# A minibinder on the sheet edge of xanthine phosphoribosyltransferase

The starting design was a 94-residue minibinder that paired its second strand with a strand of the target, xanthine phosphoribosyltransferase. All structures here were computed, and every outcome was inferred from them rather than measured.

Target sequence: MNILKDKINKEGIVIDNRILRVDMFLNHQLDIELLNEIGKEFKNRFKDKEINKILTVETSGIGIACVVAQYFNNVPVVFAKKHAGSNMGENVYESKVYSFTKDIEYTIKVSKDYIDKEDNILIIDDFLASGSAMSGLIDIAEKSGAIVEGVGIVIEKEFQKGRKIILNKGIQLESLAIIKGFEDNKVVFK

Starting design: ERVGSIPFSVDEEGNFWAIFNPDDYDEDHSEDQLRLLVEAADYFGENLRERVDPDVPDGTIQRVEFDLDDEYHVSVLVRRDGSNFESKITVDER

The two are predicted to dock like this:
Amino acid sequence: MNILKDKINKEGIVIDNRILRVDMFLNHQLDIELLNEIGKEFKNRFKDKEINKILTVETSGIGIACVVAQYFNNVPVVFAKKHAGSNMGENVYESKVYSFTKDIEYTIKVSKDYIDKEDNILIIDDFLASGSAMSGLIDIAEKSGAIVEGVGIVIEKEFQKGRKIILNKGIQLESLAIIKGFEDNKVVFK
Amino acid sequence: ERVGSIPFSVDEEGNFWAIFNPDDYDEDHSEDQLRLLVEAADYFGENLRERVDPDVPDGTIQRVEFDLDDEYHVSVLVRRDGSNFESKITVDER
């Protein structure tokens, strides 16, 4: 998606050829004009899918998902909550997710009232790397009997296992920008 | 005293990079802290083959520790992840 790549090049900040910051338009301050273009692009890429619900995870994905939903006939957005809570016997679907970098196991949860076998789901998130949280969202959808029609990602890190996890389940993955790394403090896209 | 901690993906050649995601941290990192973390990560990547056994099964975790001059202690957790390593680099003041 050239509009997104141009935005990253123009407004993104690269630190010492190693770290990309996009928090000024994507994951802390949200550029709504850009998010509308993202929503149009995801609608075009998933136009042959019957989507009736969008699923994401708190926190940064919620704002993105809400704008994207407007291009899918204002379908409802459901988000998984992150908790290591004792409330596991309640009316929820859940999946355990391990964070290597935080060295913790946590649980993501969705109320059973808001996801079921009648749902045709598009999963939306800002980033895809290792795919631990993504695997948890797919697991929840499978436990509910819902169909995951696709995964839409704004920015993917190339050479991470997240892509393989999604594709191995036969799920359509659309990443709007895939980043290989940096050269001379500039982003190198796939 | 903790200066900072950041996750990096690193390949077998020591090439690494990250996308800064505020949701991944309980606290803000200043630009100076991020630059120090990059310096530590560059040193680790340049010495990867000396410090990490690449011939381990997926999911195997290794711990590497070294000092960065006389001021900082660096701790790296590294997990084999297919053709790459997931890593967490932590820098503390000595």

Binder A18 and F20 made the pairing through backbone hydrogen bonds to the target strand carrying R18 and L20. Nearby, binder W17 lay against target R18, K157 and the stretch from I179 to F182. The binder's first helix covered target I15, D16, R18 and I19, while its later strands met the loop bearing target F100 and T101.

## The paired strand and its surroundings

The first mutant, I19→S in the binder's second strand, ranked worse than the start, which remained the working design. The isoleucine had rested against target F127 and K157, whereas serine offered only a hydrogen bond to K157. That bond was apparently a poor exchange for nonpolar contact with an aromatic ring and a lysine's hydrocarbon stem.

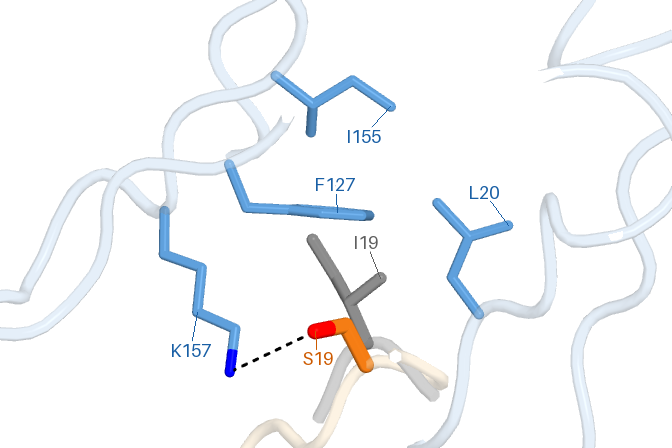
Binder I19→S, with the old side chain in gray, the new one in orange, and target L20, F127, I155 and K157 in blue. These views use one predicted model apiece and draw its polar contacts as dashes; a bond that most other predictions lack is treated as absent in the text.

D81→K, in the fourth strand, was predicted to be deleterious. Both side chains touched target K161, but only aspartate formed a salt bridge with it. Replacing an attractive pair with two positive charges was the likely cost.

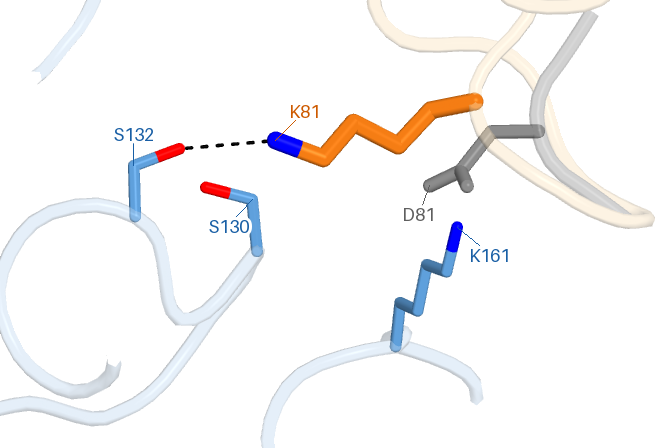
Binder D81→K beside target S130, S132 and K161.

In the loop after the paired strand, N21→V was predicted to be neutral and was not retained. Valine leaned on target F127 as asparagine had, suggesting that this contact did not require an amide.

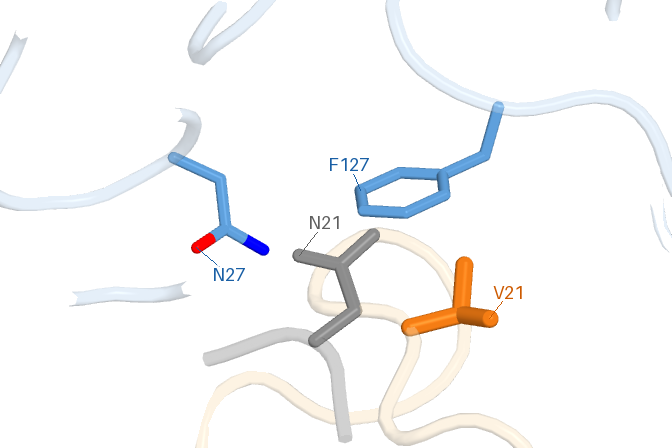
Binder N21→V with target N27 and F127.

The triple mutant I6→V/D24→R/L34→V ranked far worse. Binder I6, in the first strand, and L34, in the helix, had both touched target I19, with L34 also reaching target I15. Loop residue D24 had only grazed target K102. The mutant could not be placed reliably on the target, so its contacts were unknown. Shorter side chains may have loosened the hydrophobic patch, and arginine may have repelled the lysine, but the effects could not be separated.

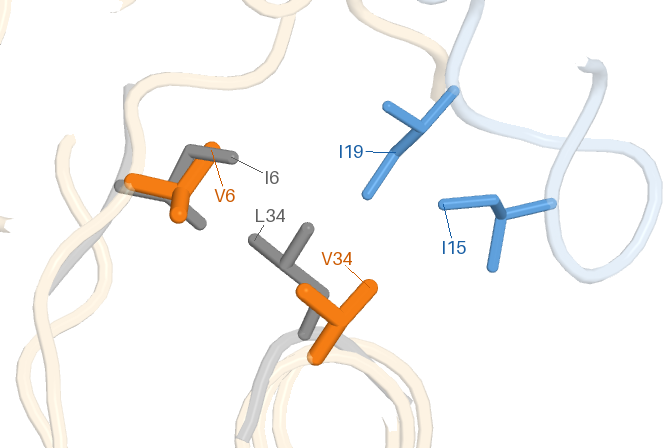
Binder L34→V and I6→V near target I15 and I19.

F8→W/W17→E/A18→E was expected to be a weaker binder. Binder F8, in the first strand, had touched target I19, while W17 and A18 had supplied broad side-chain contact and backbone pairing. Here too the binding geometry was uncertain. Losing the indole at 17 and placing adjacent carboxylates on the paired strand were plausible liabilities, although added bulk at position 8 could also have contributed.

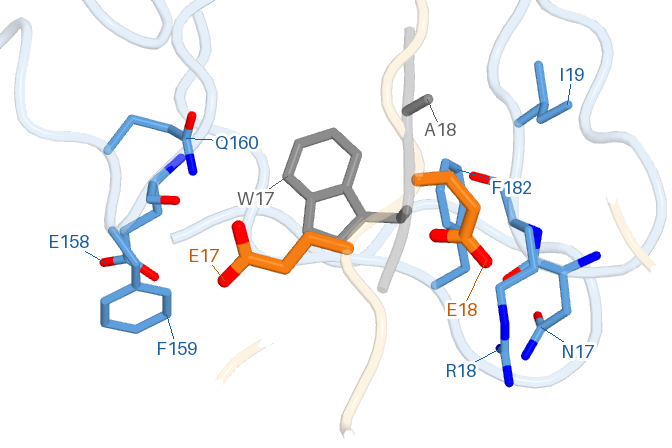
Binder W17→E and A18→E, laid onto the earlier design's pose, among target residues including R18, I19, E158, F159 and F182.

## Around target R18

F16→Y, on the paired strand, was predicted to be harmless but offered no advantage, and phenylalanine stayed. Either ring lay against target R18, whose flat guanidinium group suits an aromatic neighbor. Binder S9 gained a hydrogen bond to target K157, but the new hydroxyl itself found no target partner.

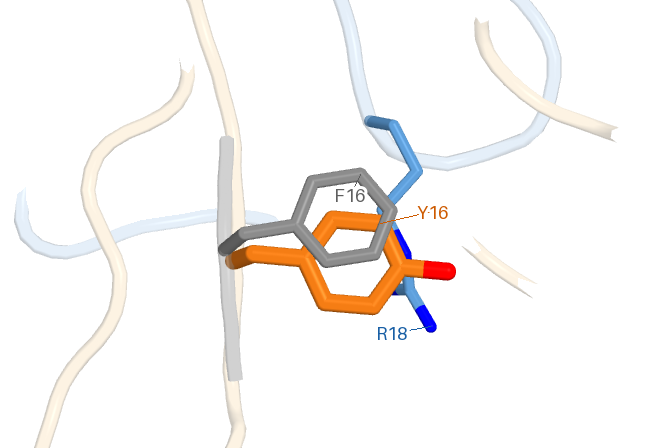
Binder F16→Y next to target R18.

The helix substitution D42→W was predicted to be harmful. Aspartate had formed a salt bridge with target R18, and tryptophan lay against the arginine without balancing its charge. New contacts elsewhere, including binder E12 with target F159, did not compensate. The lost charge pair, the bulky ring, or both may have been responsible.

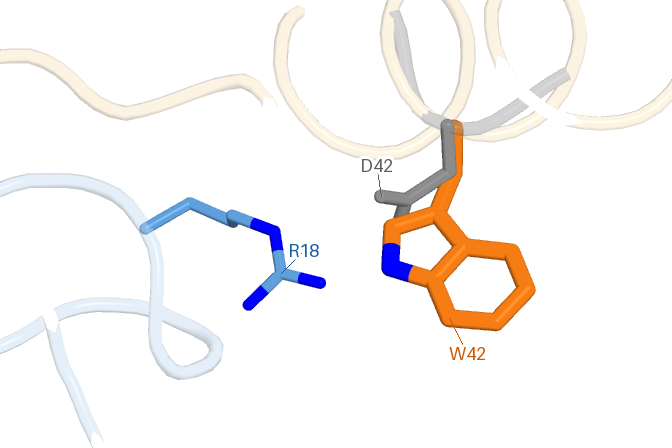
Binder D42→W next to target R18.

F16→W ranked better and became the working design. Tryptophan kept the contact with target R18, added a backbone hydrogen bond to it and reached target I19. Some packing disappeared elsewhere, including binder L34 against target I19 and binder V38 against target D16. Since tyrosine had made no difference, the benefit probably came from how the larger indole settled against the target strand.

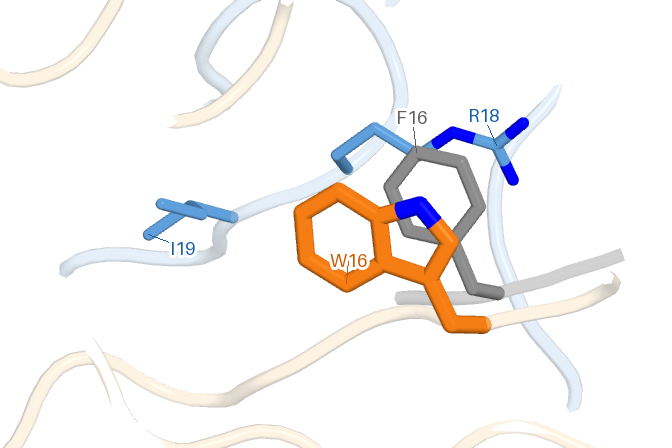
Binder F16→W with target R18 and I19.

## The rim of the interface

E31→I, in the helix, ranked level with the new working design and was not kept. Although glutamate had paired with target R21 at the start, it had no consistent partner in this background. Isoleucine found none either, so there seemed little to lose or gain.

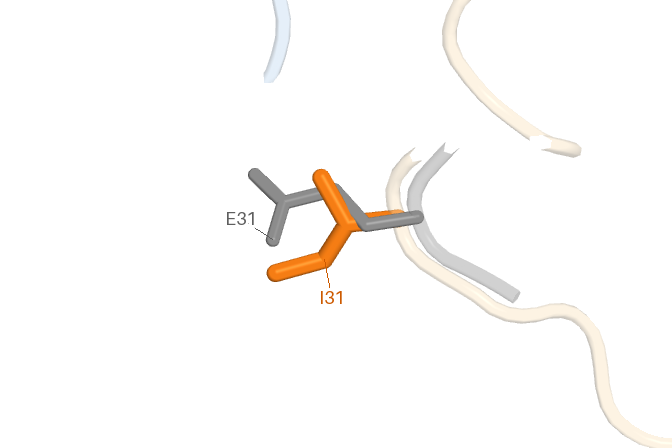
Binder E31→I, with no target residue near enough to draw.

At the binder's C-terminus, R94→N was predicted to be neutral. Neither residue engaged the target in any lasting way, and arginine was left in place.

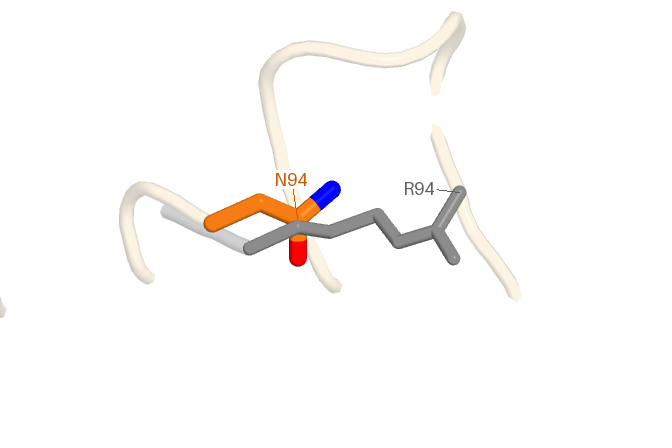
Binder R94→N, with no target residue within drawing range.

The loop substitution D24→P left the ranking essentially unchanged and was not adopted. In this working design, aspartate formed a salt bridge with target K102, which proline gave up without finding a contact of its own. Meanwhile, binder N21 gained a hydrogen bond to target N27, and binder D28 a salt bridge with target R21. Gains and losses around the loop may have cancelled.

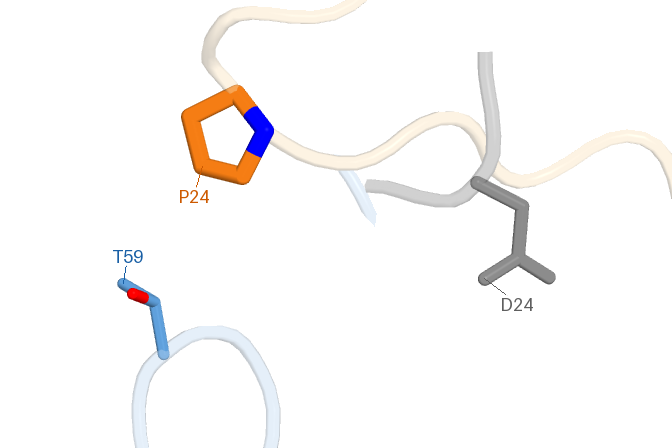
Binder D24→P near target T59, with the old binder laid onto the new pose.

E86→N, in the fifth strand, was predicted to be neither helpful nor harmful. Glutamate had only brushed target F100 and Q160. Asparagine sat more closely against F100, and binder R79 reached target Y98, but these changes evidently mattered little. The working design kept glutamate.

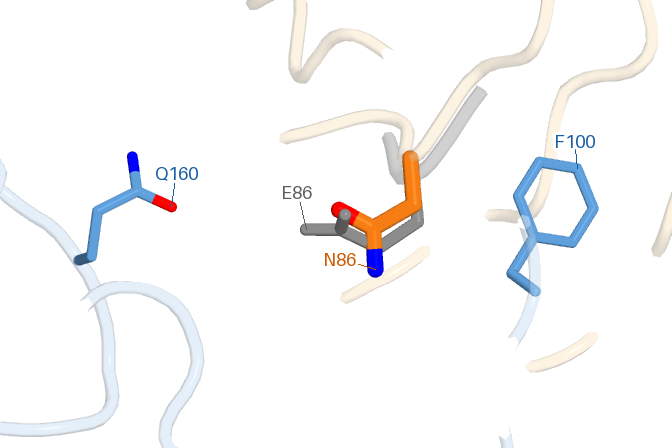
Binder E86→N with target F100 and Q160.

## Along the sheet edge and across to the target's F100 loop

F20→Y, just beyond the paired strand, was predicted to be beneficial and joined W16 in the working design. Tyrosine preserved the backbone hydrogen bonds to target L20 and N27 and the contact with target R21, but no longer touched target D23. Farther away, binder R79 gained contact with target Y98. A hydroxyl might suit the charged surroundings, although the contacts did not clearly explain the gain.

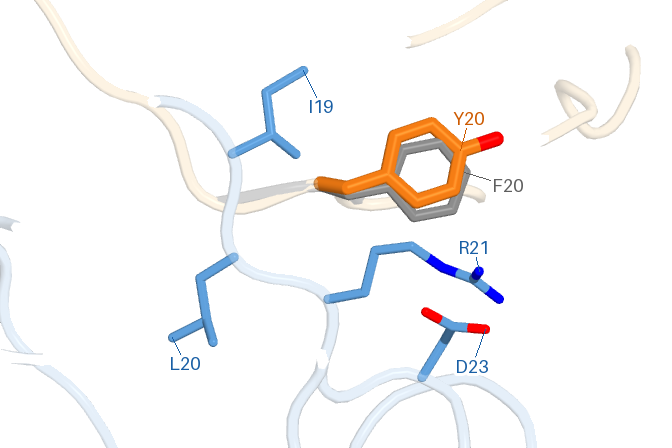
Binder F20→Y beside target I19, L20, R21 and D23.

W17→L/R35→I/V78→L was expected to be a much weaker binder. Leucine at 17 still reached target K157, I179 and F182, but lost target R18, K180 and G181, including the hydrogen bond to the K180 backbone. In the helix, isoleucine at 35 gave up the salt bridge with target D16 and only skimmed that residue and target I15. Position 78, in the fourth strand, stayed at the fringe of target F100. The losses at 17 and 35 were the likeliest causes, though neither was tested alone.

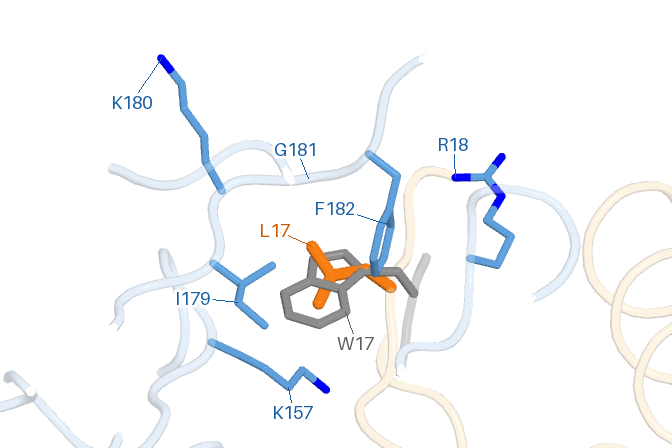
Binder W17→L among target R18, K157, I179, K180, G181 and F182.

D42→Q/S87→I/K88→L ranked better, and all three substitutions entered the working design. In the fifth strand, leucine at 88 traded lysine's hydrogen bond to the target T101 backbone for contact with target F100, while still touching T101. Position 87 hardly reached F100 before or after. Glutamine at 42 lost the salt bridge with target R18, so that pair was dispensable in this combination. Binder P7 also gained contact with target F100, and binder I6 and F8 with target I19. Better nonpolar coverage was a reasonable explanation, but no single substitution could be credited.

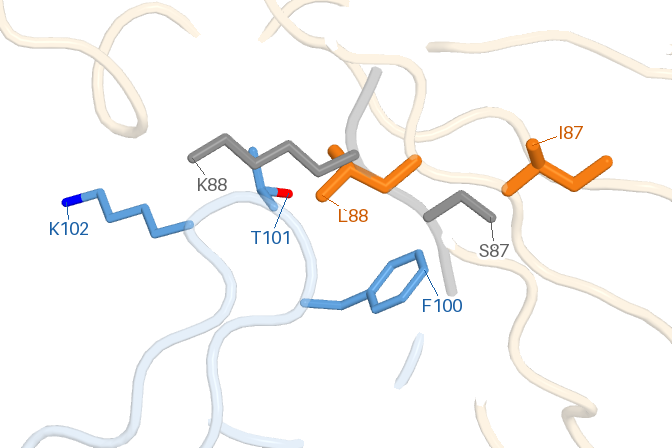
Binder K88→L and S87→I beside target F100, T101 and K102.

Y20→H was predicted to be deleterious, so tyrosine stayed. Histidine kept the backbone pairing with target L20 and the contact with target R21, and made a backbone hydrogen bond to target N27. Binder D26 gained a salt bridge with target K102, but binder E31 lost one with target R21 that had reappeared in the working design. Binder P7 and P22 also left target F100 and D23, respectively. The smaller, more polar ring may have supported the surrounding interface less well.

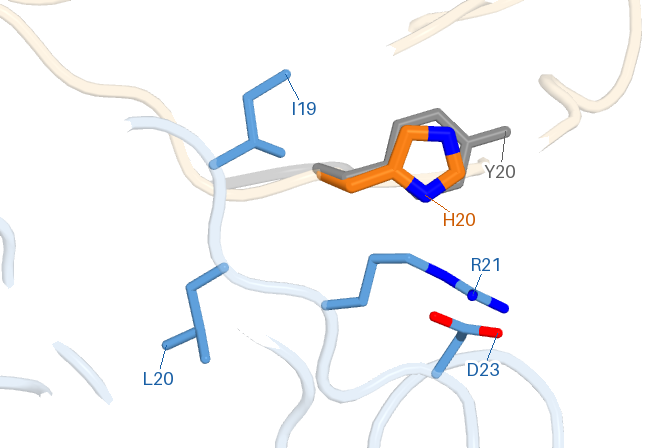
Binder Y20→H beside target I19, L20, R21 and D23.

## The interface as a whole

The best design carried F16→W/F20→Y/D42→Q/S87→I/K88→L. It ranked far better than the start, and its interface was predicted with confidence.

Final design: ERVGSIPFSVDEEGNWWAIYNPDDYDEDHSEDQLRLLVEAAQYFGENLRERVDPDVPDGTIQRVEFDLDDEYHVSVLVRRDGSNFEILITVDER

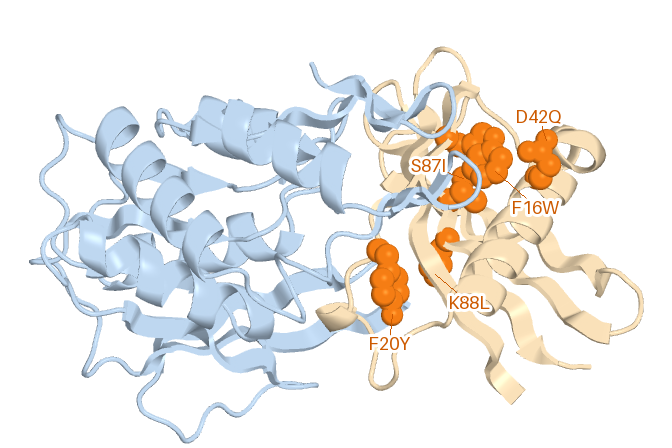
The final complex, with the target in pale blue, the binder in pale orange, and the side chains that differ from the start as orange spheres.

The predictions favored a binder that paired its backbone with target R18 and L20 and flanked that pairing with large aromatic side chains. Tryptophan was preferred at binder position 16 and tyrosine at 20, while W17 spread from target R18 to K157 and F182. Nonpolar side chains suited the neighboring surfaces: binder I19 against target F127 and, on the evidence of combined substitutions only, binder I6 and L34 against target I19 and binder L88 against target F100. Among charged residues, the clearest preference was for an acid at binder position 81, opposite target K161. The best design also retained binder R35 opposite target D16.

The predictions argued against a small polar residue at binder position 19, histidine at 20, tryptophan at 42 and a positive charge at 81, as well as the combinations that replaced W17 or shortened I6 and L34. The substitutions tried at 21, 31, 86 and 94, and proline at 24, were tolerated without benefit.